# A nanobody against a rhodanese-like domain

The binder covers a surface of helix, strand and loop on a rhodanese-like domain-containing protein from the FCB group of bacteria. This surface combines nonpolar side chains, exposed backbone and several acidic residues.

Target sequence: MVSYQNLSPTEAKELLEGDAGAVYIDVRSIPEYEGGHPAGAFNIPIMQRHAAGMVPNLDFVQVVQAHFAADAKLLVGCQSGARSMRACEALVAAGFTDVANVTAGFGGSRTERGWLDLGFPVESGAGDDKGYAALSGDSGA

Starting nanobody (VHH): QVQLQESGGGLVQPGGSLRLSCAASGTDLGRYINGWYRQAPGKERELVASITGVGKTKYAESVEGRFTISRDNVKNTLYLQMNSLKPEDTAMYYCRDLARDSWGQGTQVTVSS

Modelled complex:
């Protein structure tokens, strides 16, 4: 069975800075991403916030497939590591071969500081062509 | 270090054609999303065309049917074929590698009768 790697936020940041091909995919909801995200991150939510709770994004894999080759280096993060672990499982099942979960994510876990607490570069807003509206609206075939 | 170098701009009459090139080093253009952007005097920078890591393309409405984005993964070069040029296409044209959020220095396209 193909699996994904686990990387700390520090390891993920070092890869992003040192590997021209690595990208960070923020799988948090659109409002979470817009409120603050790792600098340069793309937003493709695995689930979306709804008035009644979180709703699965059934287009998640299709949108990633429309933008990234199966062998692209994908660093996948959420708020604390749980949603991104599920996203990594879905991407590996879909045939992506170089997937890493960013443990502790943006906001941190019980045992590990996240991207924000470590003082790593942050951006906010819709992502300048990297937000989900841009990626989902025109990425379908 | 990512470096992007545009070329192929110039002065052309309305109805003419130009082909822009963007040679890349320090990144693999074919794995990720790349795009051409332009900025006309007094206007904000806008997306003209993009191509994904799997080769799917997207165009601004103002250029669809006239411009074609393509990528040569062997040469690591992004292209923009611009046909049926109009004065409103006059702008500085930039290539961008979205994975590294890197920009070239730009190449000027001027369409003047």

Numbering runs sequentially along each chain and follows no antibody scheme. All structures here are computational predictions, and each outcome comes from scoring the predicted interface, with nothing measured.

## CDR1 and the nonpolar patch

The first candidate makes the CDR1 mutation Y32M and is superior to the starting design by the score. The binder's Tyr32 lies against target Gly21, Val23, Phe68 and Ala72, and hydrogen-bonds to the backbone of Gly21 and Lys73. Methionine keeps only the nonpolar contacts with Gly21 and Val23. Elsewhere, binder Ile33 reaches target Phe68, binder Ala99 reaches target Phe42, and binder Arg100 trades its contact with target Ala20 for a hydrogen bond to the Leu16 backbone. A slimmer, more flexible side chain may let these neighbours settle onto the surface. Y32M is carried forward in the running best.

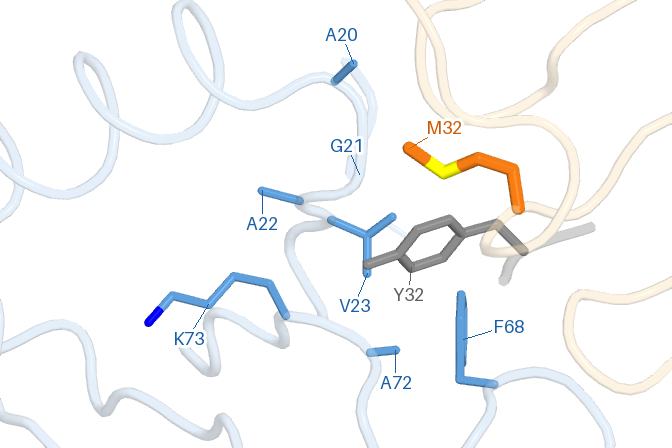
Y32M beside target Gly21, Val23, Phe68 and Lys73, with the old side chain in gray, the new one in orange and target residues in blue. These views use one predicted model apiece and draw its polar contacts as dashes; the description keeps to bonds found in a majority of the models.

Combining V54L in CDR2 with L98F in CDR3 is expected to hurt greatly. In the running best, binder Val54 rests on target Ala66, Phe68 and Ala69, while binder Leu98 meets target Phe42, Asp129 and Lys130. The candidate cannot be placed reliably on the target. Both mutations stay hydrophobic but add bulk, so crowding is plausible at either site.

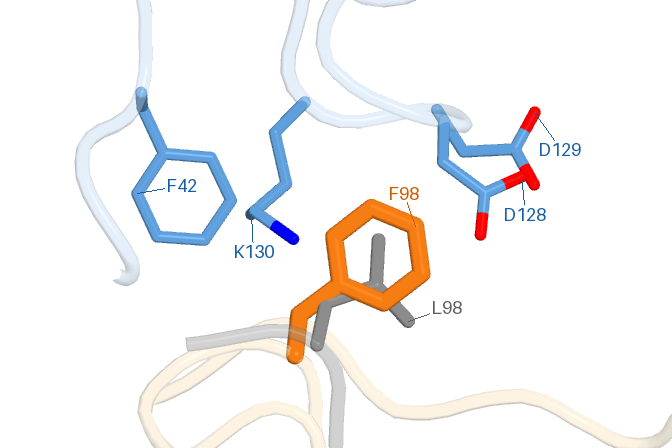
L98F laid onto the earlier design's pose, near target Phe42, Asp129 and Lys130.

With D28H in CDR1, the design is far inferior by the score. Binder Asp28 shares a backbone-to-backbone hydrogen bond with target Ala20, whereas histidine holds no stable contact. Binder Arg31 also loses its hydrogen bond to the backbone of target Asp71. Since the bond at position 28 involves only main-chain atoms, the aspartate may act indirectly, by shaping the loop.

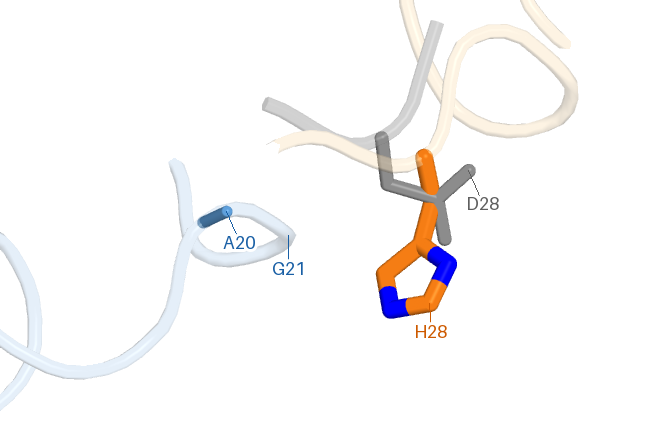
D28H next to target Ala20 and Gly21.

## The CDR2 contact with the helix, and the flanking loops

T52Y in CDR2 is expected to hurt badly. Binder Thr52 hydrogen-bonds to the backbone of target Ala66 and sits against His67, both in a helix. With tyrosine, no dependable binding arrangement emerges. Its hydroxyl sits at the far end of a large ring, probably too distant to replace that of threonine in such close quarters.

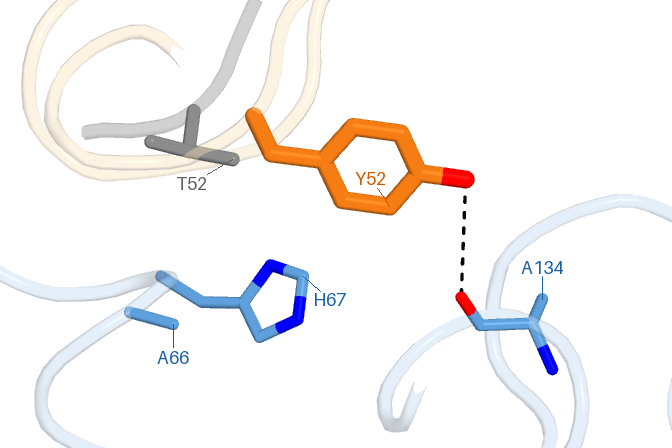
T52Y with target Ala66, His67 and Ala134.

The CDR3 mutation D101L is far inferior to the running best by the score. Binder Asp101 lies near target Glu123 and Asp128, so removing its charge might seem to relieve repulsion, yet the leucine variant has no well-defined position on the target. The interface contacts do not explain this result.

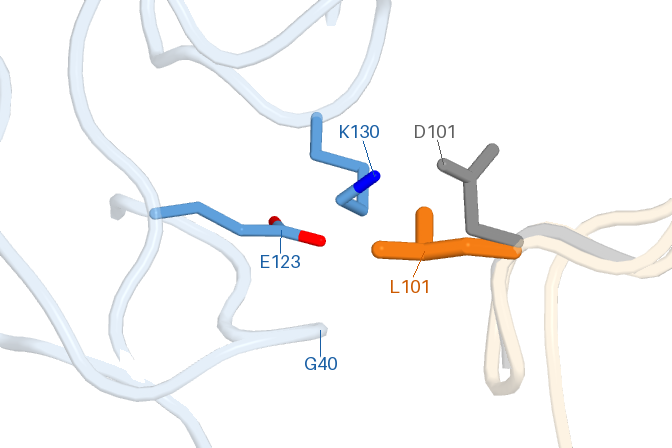
D101L overlaid on the earlier design's pose, with target Gly40, Glu123 and Lys130.

Together, D28W in CDR1 and R100Q in CDR3 are expected to hurt severely. Beforehand, binder Asp28 has its backbone bond to target Ala20, and binder Arg100 hydrogen-bonds to the backbone of target Leu16, Asp19 and Ala22. Afterwards, the placement is uncertain. Glutamine has less reach and fewer donors than arginine, which could undo that network, but the bulky tryptophan may be equally responsible.

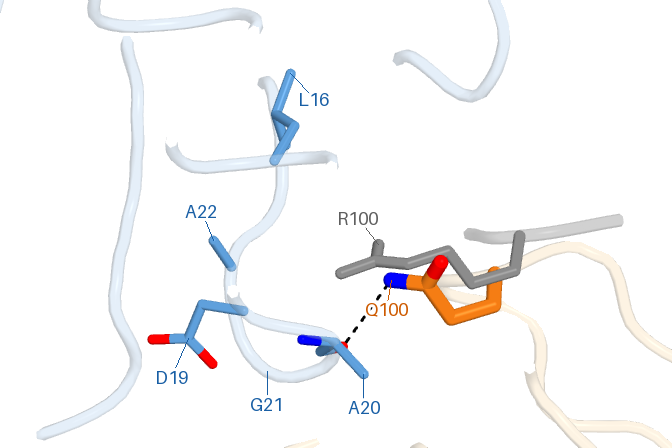
R100Q near target Leu16, Asp19, Ala20 and Ala22.

K56M in CDR2 gives a candidate that is much inferior by the score. Binder Lys56 leans on target Ala66, and with methionine the complex is no longer predicted with confidence. Methionine has a similar length without the charge and could in principle make the same nonpolar contact, so the cause is unclear.

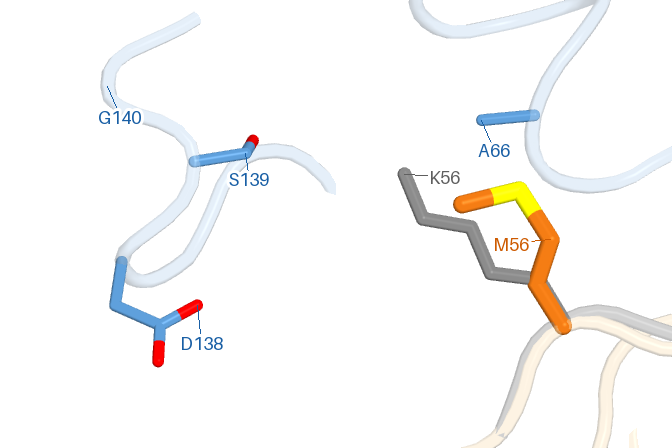
K56M with target Ala66, Asp138, Ser139 and Gly140.

The pair R31N in CDR1 and G53S in CDR2 is expected to hurt a great deal. Binder Arg31 forms a salt bridge with target Asp71 and bonds to its backbone, while binder Gly53 pairs backbone to backbone with target His67. The variant finds no convincing fit. Asparagine cannot keep the salt bridge, and serine may obstruct the close approach that glycine allows, though their effects cannot be separated here.

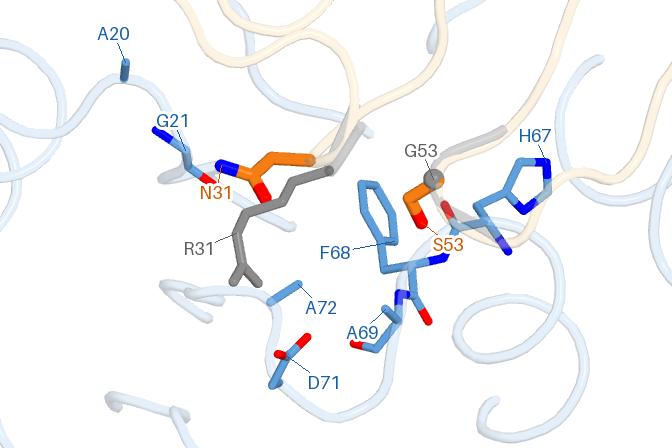
R31N and G53S laid onto the earlier design's pose, near target His67, Phe68 and Asp71.

A candidate with M32D in CDR1 and T52P in CDR2 is far inferior by the score. Binder Met32 touches target Gly21 and Val23, and binder Thr52 engages target Ala66 and His67. The new complex is too uncertain to assign contacts. Either mutation could be at fault: aspartate brings charge to a nonpolar spot, and proline removes hydrogen-bond donors while constraining the loop.

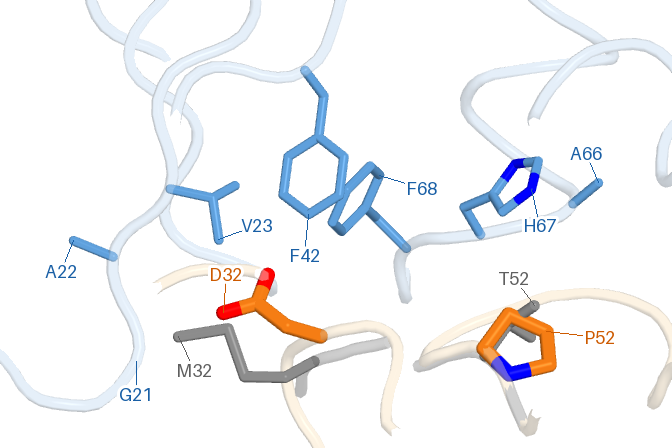
M32D and T52P superimposed on the earlier design's pose, with target Gly21, Val23, Ala66 and His67.

K56Y in CDR2 is expected to hurt considerably. The contact between binder Lys56 and target Ala66 gives way to an unresolved arrangement. An aromatic ring may fit poorly here, although ring bulk cannot account for the similar result with methionine.

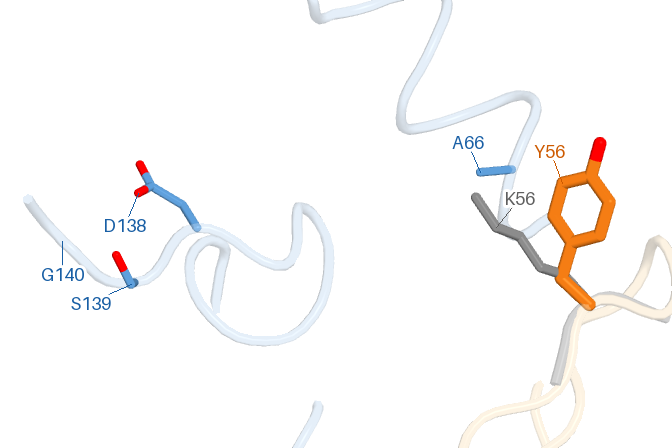
K56Y beside target Ala66, Asp138, Ser139 and Gly140.

## The Ala20 loop and the strand residues of the target

G26L and D28E, both in CDR1, leave the design far inferior by the score. Binder position 26 only grazes target Ala20, whether it is glycine or leucine. Glutamate at 28 loses the backbone bond to Ala20 and gains no lasting contact. Negative charge alone may not be enough at 28, but losing the flexible glycine could also alter the loop.

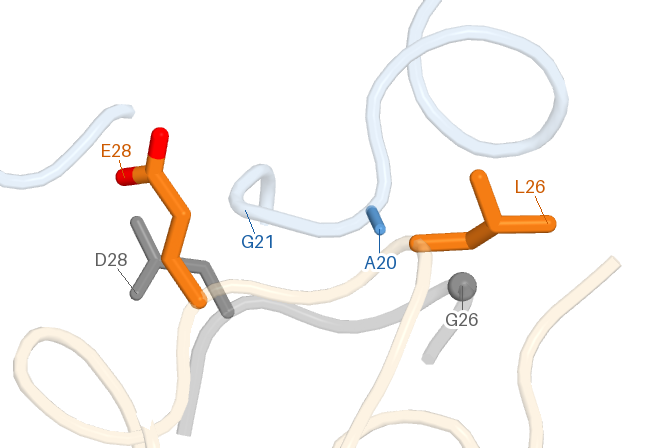
G26L and D28E near target Ala20 and Gly21.

I33L in CDR1, made alongside D101K in CDR3, is expected to hurt greatly. Binder Ile33 nestles against target Phe42, His67 and Phe68, and binder Asp101 is near target Glu123 and Asp128. Although lysine would complement those acids, the candidate has no trustworthy placement. Leucine's different branching may spoil the aromatic contacts, or Asp101 may support the binder's own conformation, which would also fit the D101L result.

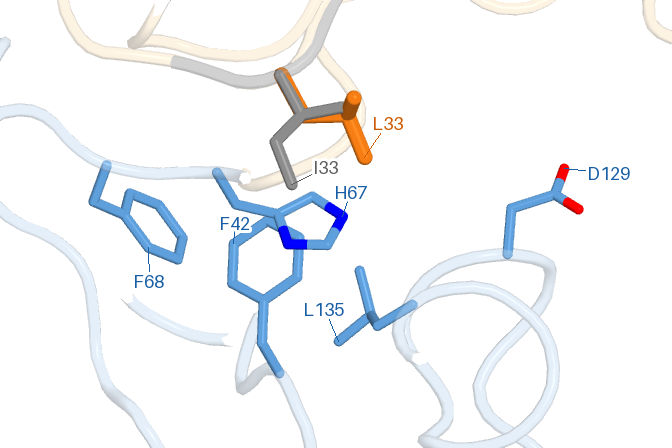
I33L laid onto the earlier design's pose, among target Phe42, His67 and Phe68.

K56I in CDR2, made alongside A99I in CDR3, is expected to help. Binder Ile56 keeps the contact with target Ala66. Binder Ala99 touches only target Phe42, whereas Ile99 reaches Val23 as well. Meanwhile, binder Met32 gives up target Val23, and binder Arg100 regains target Ala20. Fuller coverage of the nonpolar strand residues is a plausible reason for the gain, but neither mutation is tested alone. Position 56 evidently can do without a positive charge in this setting. Both mutations join Y32M in the running best.

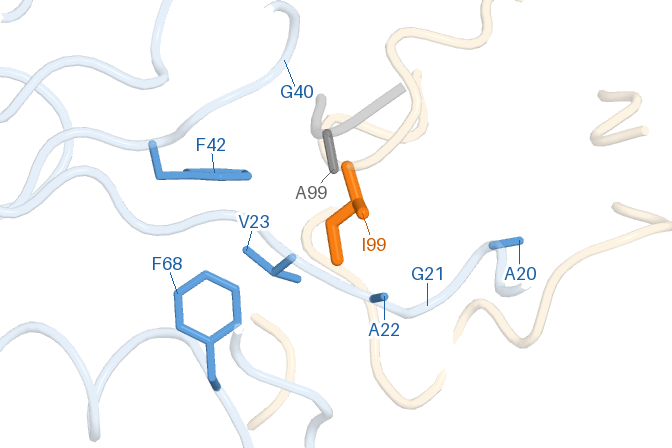
A99I with target Val23, Phe42 and Phe68.

## CDR1 between target Gly21 and Asp71

The CDR1 mutations D28T and M32Y make a candidate that is far inferior by the score. In the updated running best, binder Asp28 has no persistent target contact and binder Met32 touches only target Gly21. The variant cannot be positioned with confidence, and those sparse contacts say little about why.

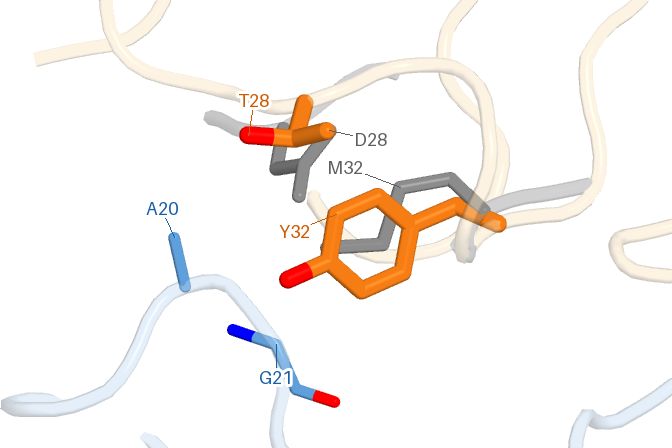
D28T and M32Y beside target Ala20 and Gly21.

M32Y alone, which restores the starting residue, is expected to hurt badly. The contact of binder Met32 with target Gly21 is replaced by an uncertain fit, so this reversal is damaging even without D28T. Tyrosine does find a place in the starting design, where it touches target Val23. Binder Ile99 now meets that same residue and may leave less room for the ring.

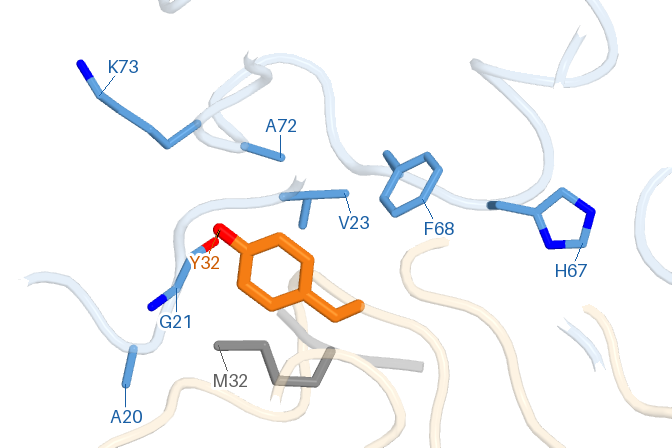
M32Y among target Gly21, Val23, Phe68 and Ala72.

Pairing R31K with M32Y in CDR1 is much inferior to the running best by the score. Binder Arg31 has a salt bridge to target Asp71 and binder Met32 meets target Gly21, but the candidate yields no reliable complex. Lysine keeps the positive charge with a different geometry. Because M32Y is so costly alone, the effect of lysine remains unknown.

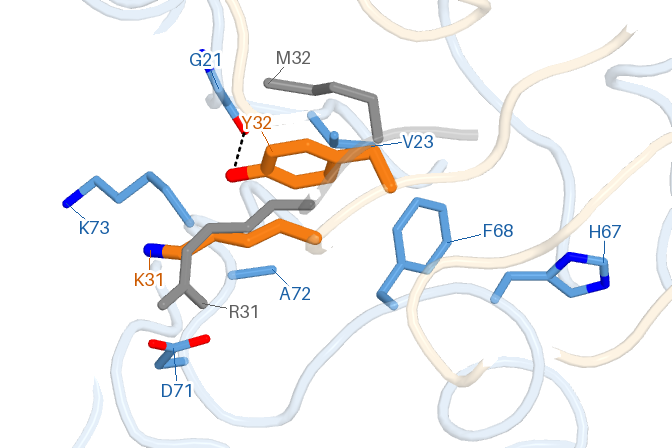
R31K and M32Y near target Gly21, Val23 and Asp71.

## The whole interface

The best design overall carries Y32M, K56I and A99I. It is far superior to the start by the score, and its interface is predicted with moderate confidence.

Final sequence: QVQLQESGGGLVQPGGSLRLSCAASGTDLGRMINGWYRQAPGKERELVASITGVGITKYAESVEGRFTISRDNVKNTLYLQMNSLKPEDTAMYYCRDLIRDSWGQGTQVTVSS

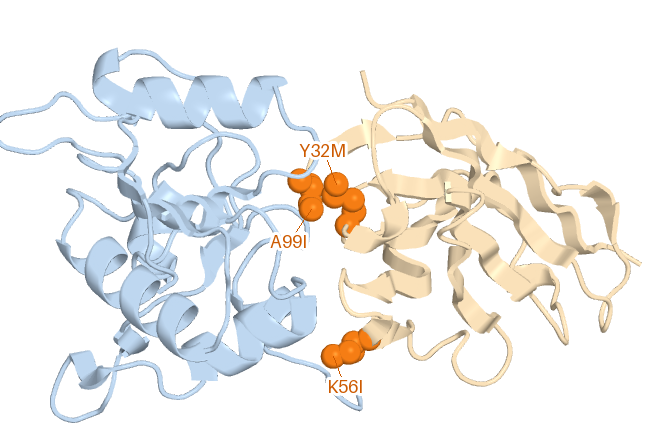
The final complex, with the target in pale blue, the binder in pale orange and the side chains from Y32M, K56I and A99I as orange spheres.

The predictions favor medium-sized nonpolar side chains over the target's Gly21, Val23, Phe42 and Phe68: methionine at binder position 32 and isoleucine at 33 and 99. The preference for Met32 over tyrosine is the best supported, since it is tested alone in both directions. Against target Ala66 and His67, they favor a compact CDR2, with Thr52 and Gly53 bonding to the target backbone and Val54 and Ile56 providing nonpolar contact. Ile56 and Ile99 are supported only as a pair.

Around this centre, the favored design keeps binder Arg31 for target Asp71, and binder Arg100 for the target backbone at Leu16, Asp19 and Ala22. Binder Arg96 forms salt bridges with target Asp128 and Asp129, and binder Tyr37 bonds to Asp129, though neither position is varied.

The predictions argue against tyrosine at binder positions 32, 52 and 56, methionine at 56, and enlarging 54 and 98 together. They also favor leaving binder Asp28 and Asp101 in place, even though the contacts of these residues make them look dispensable.